# A minibinder against a Nitrososphaera ester cyclase

The binder covers a largely hydrophobic stretch of β-sheet and an adjoining helix on an ester cyclase from Nitrososphaera sp. All structures and binding effects here are computed predictions, not measurements.

Target: MSSQFGPAVKRAIDAFNNPADRTGYFGLYDQNVVLHGFPAGLPPGIEGLKAFYAGLWKAFPDCRLELSNVVTQGDRVATMYTFRATHRGEFMGVPATGRRVEVTGMTILRFVGDRCVERWDVADMLSLMQQIGPK

Starting binder, 94 residues: MEEIEIAGHPLKILKIKKEKTKDYKIAKITFYDTEIKLEFIVKGMLYKNNGKTYFWAYFLFPEIDEKSIDFIIELSEELGKKFKKLIKSIIKED

A model of the two together, with the target as the first chain:
Amino acid sequence: MSSQFGPAVKRAIDAFNNPADRTGYFGLYDQNVVLHGFPAGLPPGIEGLKAFYAGLWKAFPDCRLELSNVVTQGDRVATMYTFRATHRGEFMGVPATGRRVEVTGMTILRFVGDRCVERWDVADMLSLMQQIGPK
Amino acid sequence: MEEIEIAGHPLKILKIKKEKTKDYKIAKITFYDTEIKLEFIVKGMLYKNNGKTYFWAYFLFPEIDEKSIDFIIELSEELGKKFKKLIKSIIKED
Repeated sequence: MSSQFGPAVKRAIDAFNNPADRTGYFGLYDQNVVLHGFPAGLPPGIEGLKAFYAGLWKAFPDCRLELSNVVTQGDRVATMYTFRATHRGEFMGVPATGRRVEVTGMTILRFVGDRCVERWDVADMLSLMQQIGPK
Repeated sequence: MEEIEIAGHPLKILKIKKEKTKDYKIAKITFYDTEIKLEFIVKGMLYKNNGKTYFWAYFLFPEIDEKSIDFIIELSEELGKKFKKLIKSIIKED
């Protein structure tokens, strides 16, 4: 976290990892943030991000994110992450299974000032579906 | 070892793994881009649910660094579609 964006990213992850109130996470993002790698059909901008995470947090209420391999290039921060949770609600059409899940992914954040204006996300959704799907 | 070029990227295929069950088929290709010296994985899955067949494809990176950022962004665009088409065809080969 040696870049000028490190404090903002840390505040966002700390908020994400606060199950009592995760909404401080959204302070990282510009109102009109452009999202890549998120499900089709979400509203544009920050409202799309809020809609996605509302569903995610309902399905995985104990979830936590851990970041690793944080790299900065100009106005972009790239990081790998690990998402850990228990599957407690419906997600992507799959009813709660009670199973523990661990999903890796990566994201690139592009900043203007201290706000993320564009994000590219890649999560290992195949691994997630295998963990919560039929055995 | 197979070598291919996709949209100007010179690639070596390091590994291909395929798995199947009655409900799904999975393929996983490990690539090495020899120009930018970057390893990445393309994963694809076909599976049947509620009478419909679904296809997903994802990209994974064992590590990331400054040189990988531009490539990863490129994968979110037309380049990524070419890889998704390739992995889909490989899954269907059996």

The binder's first helix lies across the target's Arg76, Met106, Ile108 and Trp120, while its strands meet the target's Asp124 and Leu126. Each candidate is compared with the reference, the best design so far.

## Candidate 1: Tyr58Phe, Phe61Met, Ile69Met

With these substitutions, binding is predicted to be poorer. In the reference, Tyr58 rests on the target's Met125 and Leu126, Phe61 on its Met106, and Ile69 on its sheet. The candidate has no reliable pose, leaving the cause open.

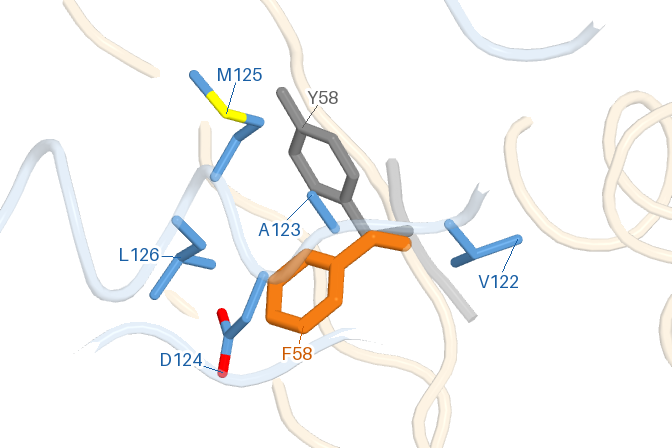
Tyr58Phe beside target residues Val122 to Leu126, with the old side chain gray, the new one orange and target residues blue. Throughout, dashed lines are the polar contacts of just the one model drawn; the discussion ignores those that don't recur across predictions.

## Candidate 2: Ala57Gln, Ser76Met

This pair ranks above the reference for predicted binding. On the binder's helix, Ser76 only grazes the target, whereas Met76 packs against its Met106, Trp120 and Val122. Gln57 merely brushes target Leu126, so filling that hydrophobic patch is the likelier cause. Binder Glu77 also gains a hydrogen bond to target Trp120. Both substitutions carry forward.

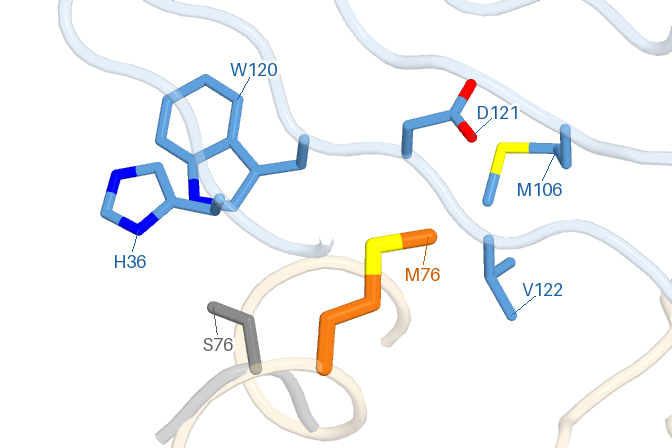
Ser76Met with target Met106, Trp120 and Val122.

## Candidate 3: Gly44Lys, Ile69Val

When these are modeled, the complex is strongly destabilized, and no dependable pose emerges. Valine may underfill Ile69's seat among the target's Val71, Ala78 and Ile108, or lysine may disturb the binder's third strand. The reference stays.

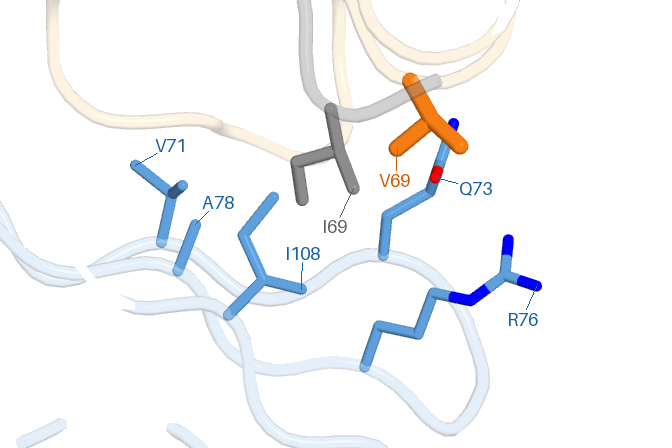
Ile69Val overlaid on the reference pose, with target Val71, Ala78 and Ile108.

## Candidate 4: Tyr58Ser, Glu63Lys

With both present, the binder's hold is expected to tighten. On the fourth strand, Ser58 trades tyrosine's packing against target Val122, Asp124 and Leu126 for a hydrogen bond to the Leu126 backbone. A small polar group may suit this spot. Loop residue Lys63 makes no lasting contact, though its charge could matter. Both are kept.

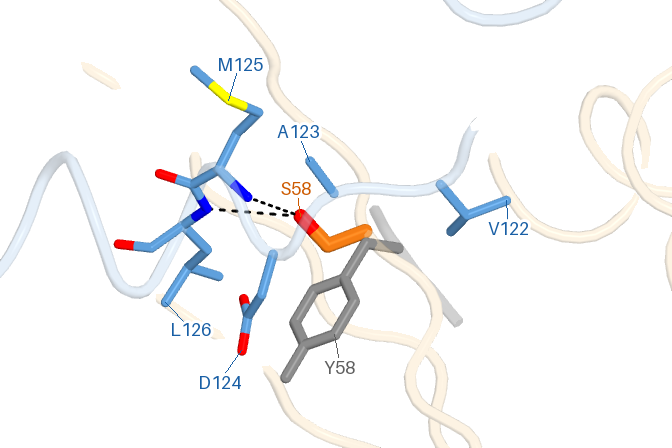
Tyr58Ser with target Val122, Asp124 and Leu126.

## Candidate 5: Phe59Ile, Ile64Asn

This double mutant shows sharply diminished predicted binding, without a trustworthy pose. Phe59 makes little contact in the reference, but loop residue Ile64 lies on the target's Asn69, Ala78, Thr79 and Met80. A polar amide plausibly fits that partly nonpolar surface badly.

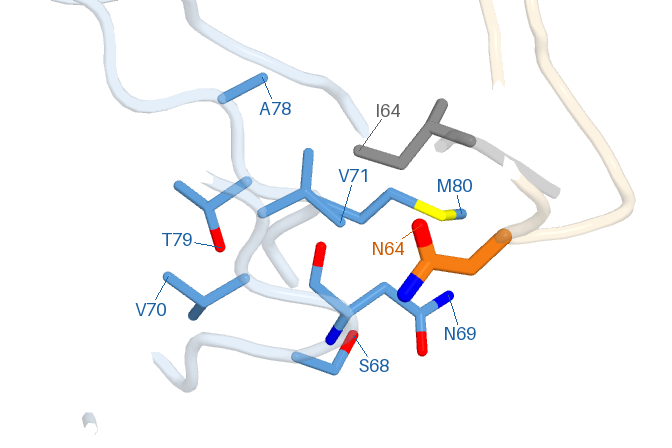
Ile64Asn overlaid on the reference pose, with target Asn69, Ala78, Thr79 and Met80.

## Candidate 6: Asp23Glu, Gly44Asn, Asp70Arg

If these are made, binding is predicted to be much poorer. All the original residues touch the target only lightly, and the candidate cannot be placed reliably. Arg70 could repel the target's Arg76, which forms a salt bridge with Asp70 in the starting design. Replacing Gly44 is another suspect.

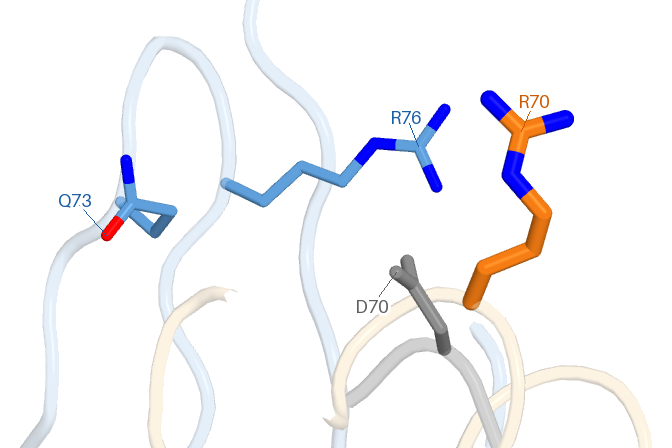
Asp70Arg with target Gln73 and Arg76.

## Candidate 7: Met45Val, Leu60Trp

Against the reference, this variant ranks lower for predicted binding. Val45 preserves the packing on target Leu126. Trp60 reaches the target's Met80, Thr104 and Gly105, where leucine had no steady contact, but binder Ile64 loses target Ala78 and Thr79. The bulky ring may displace a more useful neighbor.

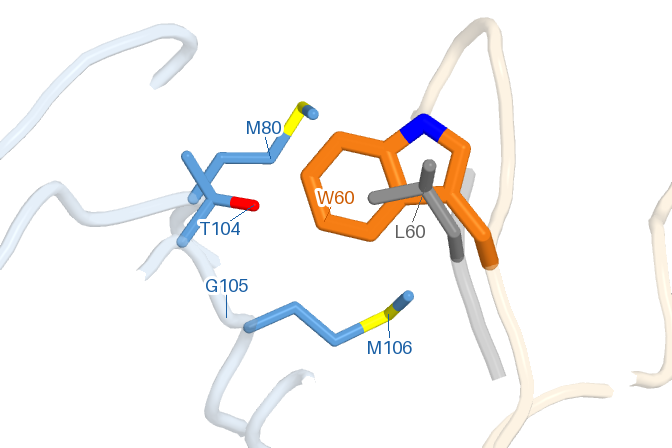
Leu60Trp with target Met80, Thr104 and Gly105.

## Candidate 8: Lys43Arg, Glu66Arg

Modeling this pair destabilizes the complex. Arg43 retains lysine's salt bridge to target Asp124, and Arg66 adds a hydrogen bond to the backbone of target Thr72. However, binder Ile69 loses its packing on target Arg76, which may outweigh the new bond.

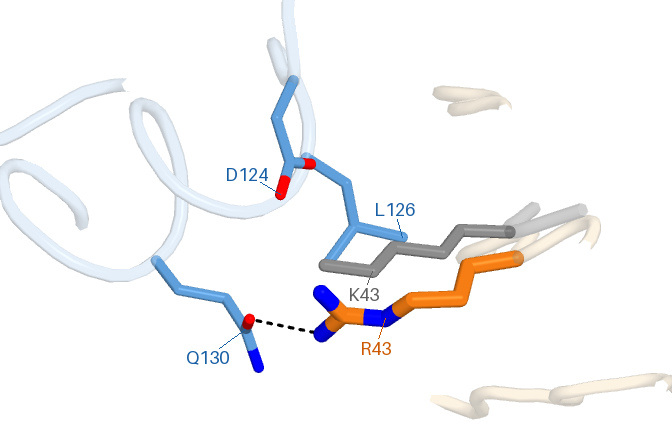
Lys43Arg with target Asp124, Leu126 and Gln130.

## Candidate 9: Ile64Leu, Ile69Phe

With these in place, the hold is expected to loosen. Leu64 gives up the target's Asn69, while Phe69 gains its Val77 but loses Ile108. Both remain hydrophobic, suggesting that shape matters against this sheet.

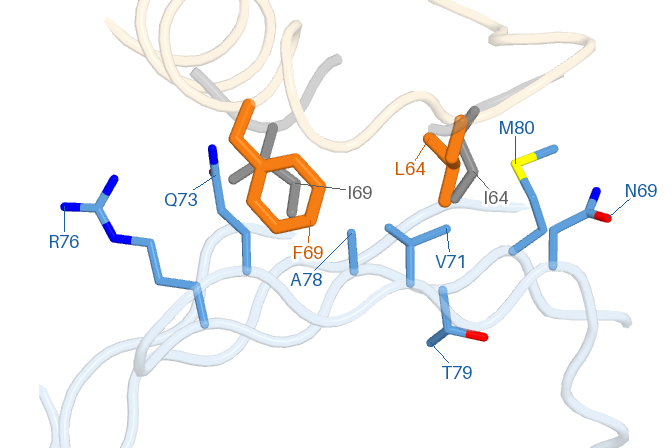
Ile69Phe and Ile64Leu with target Asn69, Val71, Arg76, Ala78 and Met80.

## Candidate 10: Ser58Ala, Glu77Phe

Predicted binding is diminished in this mutant. Phe77 packs on the target's His36 and Trp120 and removes a negative charge near its Glu118. Yet Glu77's hydrogen bond to Trp120 disappears, as does Ser58's to the target backbone. The added packing apparently does not compensate.

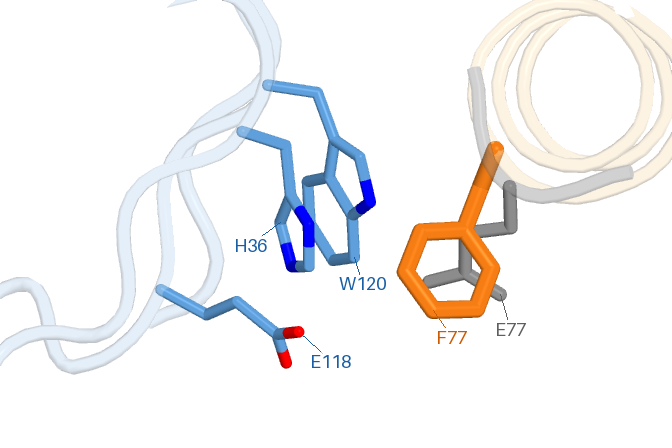
Glu77Phe with target His36, Glu118 and Trp120.

## Candidate 11: Phe59Leu, Glu77Asp

If both are made, binding is predicted to be better. Leu59 settles on target Val122, which phenylalanine only skimmed. The shorter Asp77 loses the hydrogen bond to target Trp120 but no longer sits close to target Glu118, probably easing repulsion. Binder Ser58 gains a hydrogen bond to target Asp124. This becomes the reference.

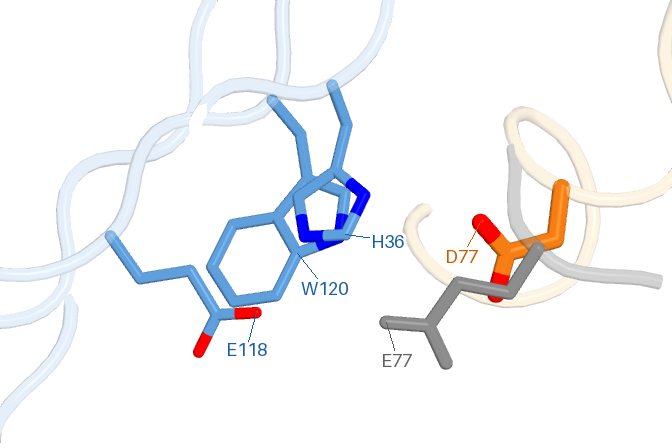
Glu77Asp with target His36, Glu118 and Trp120.

## Candidate 12: Asp65Ser, Lys67Leu, Met76Glu

This variant ranks far below the reference for predicted binding. Positions 65 and 67 have little contact before or after. Glu76 abandons the target's Met106, Trp120 and Val122 for its His36 and the Gly37 backbone. Vacating that hydrophobic patch is the probable cost, consistent with candidate 2.

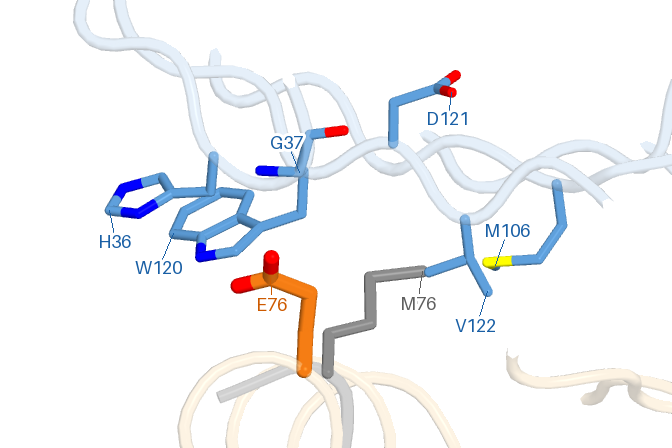
Met76Glu with target His36, Gly37, Met106, Trp120 and Val122.

## Candidate 13: Met45Thr, Leu60Asn

In the model, these leave the complex about as stable as before. Thr45 largely withdraws from target Leu126, and Asn60 loses leucine's packing on target Asp124. The binder's Tyr24 and Ile26 now lean on Leu126, perhaps compensating. Neither substitution is kept.

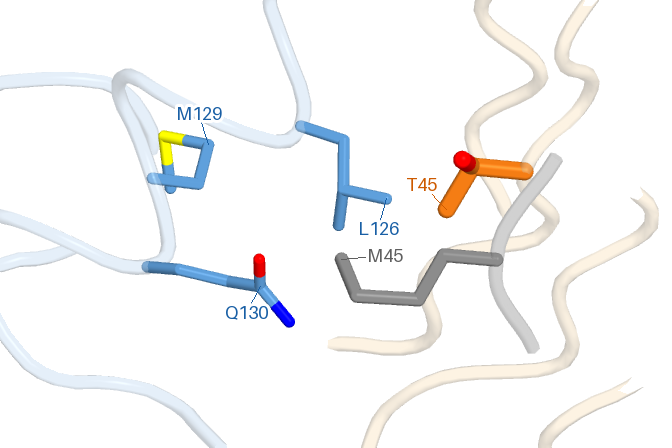
Met45Thr with target Leu126, Met129 and Gln130.

## Candidate 14: Asp23Asn, Ile26Leu, Trp56Leu

With this set, the hold is expected to tighten. Loop residue Asn23 packs on the target's Pro134 and Lys135 and hydrogen-bonds to the Lys135 backbone, where aspartate made only glancing contact. Leu26 packs more fully on target Leu126. Leu56 loses target Met125 but keeps Leu126 and Met129, and binder Tyr47 gains Met129. The fit around the target's helix seems improved, though no single substitution can be credited. All carry forward.

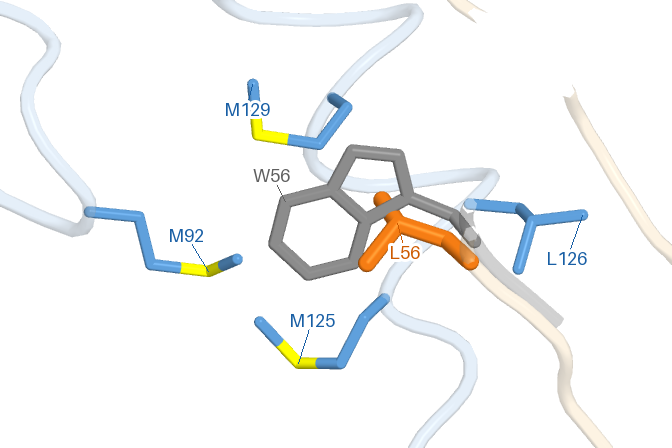
Trp56Leu with target Met92, Met125, Leu126 and Met129.

## Candidate 15: Tyr24Arg, Met45Leu

This mutant has diminished predicted binding. Leu45 still meets target Leu126. Arg24 exchanges tyrosine's packing and hydrogen bond with target Gln130 for a bond to the backbone of target Pro134, and binder Asn23 loses its hold on the target's tail. Those losses probably explain the drop.

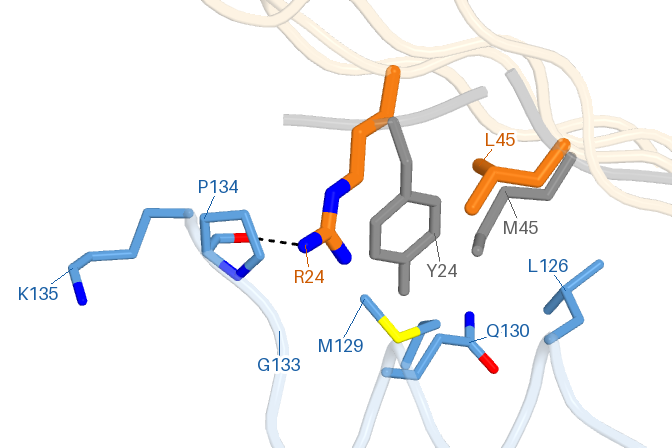
Tyr24Arg and Met45Leu with target Leu126, Gln130, Pro134 and Lys135.

## Candidate 16: Gly44Arg, Leu60Lys, Ile73Leu

If these are introduced, binding is predicted to be poorer. Arg44 stays marginal, Lys60 forms no salt bridge with target Asp124, and Leu73 keeps isoleucine's partners. Elsewhere, the binder's Ile69 and Asp70 lose target Arg76, and its Met76 loses target Met106. The helix may seat less well, but the substitution responsible is unclear.

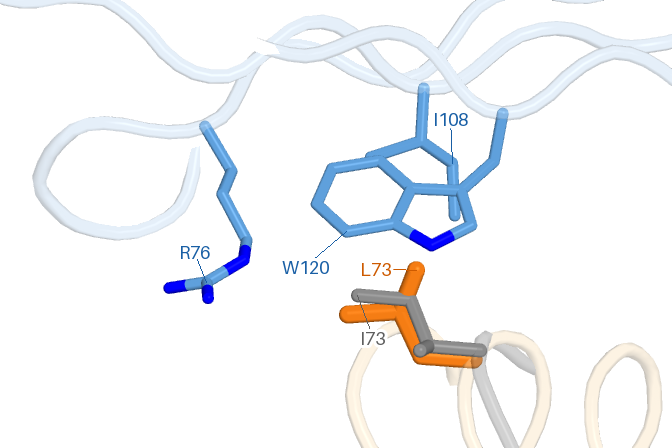
Ile73Leu with target Arg76, Ile108 and Trp120.

## The best design

Candidate 14 is the best overall, with much stronger predicted binding than the start and a confidently modeled interface. It carries Asp23Asn, Ile26Leu, Trp56Leu, Ala57Gln, Tyr58Ser, Phe59Leu, Glu63Lys, Ser76Met and Glu77Asp.

Final binder: MEEIEIAGHPLKILKIKKEKTKNYKLAKITFYDTEIKLEFIVKGMLYKNNGKTYFLQSLLFPKIDEKSIDFIIELMDELGKKFKKLIKSIIKED

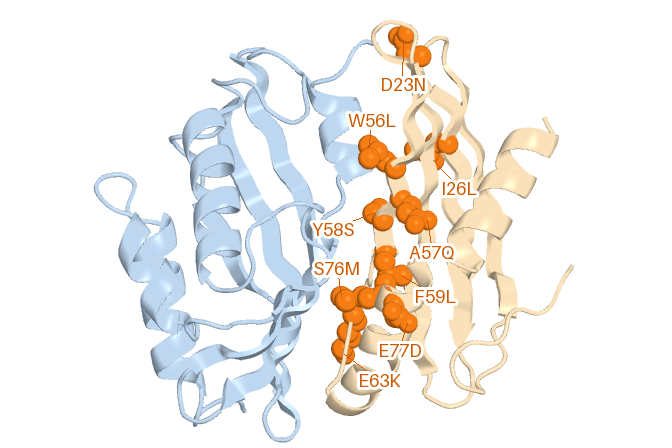
The final complex, with the target pale blue, the binder pale orange and side chains that differ from the start as orange spheres.

## What this target wants

The predictions favor well-fitted hydrophobic side chains over the target's sheet: isoleucines at binder positions 64, 69, 72 and 73, Phe61 against target Met106, and Met76 against target Met106, Trp120 and Val122. Binder Leu59 also covers Val122, while Leu26 and Leu56 meet target Leu126.

Favored polar contacts pair the binder's Lys43 and Ser58 with target Asp124, its Asp70 with target Arg76, its Tyr24 with target Gln130, and its Asn23 with the backbone of target Lys135. A short side chain at binder position 77 appears to limit repulsion from target Glu118.

On the binder, the predictions argue against a charge at 76, a positive charge at 70, a bulky ring at 60, and replacing Gly44, Ile64 or Ile69. Every candidate combines substitutions, so these individual preferences remain inferences.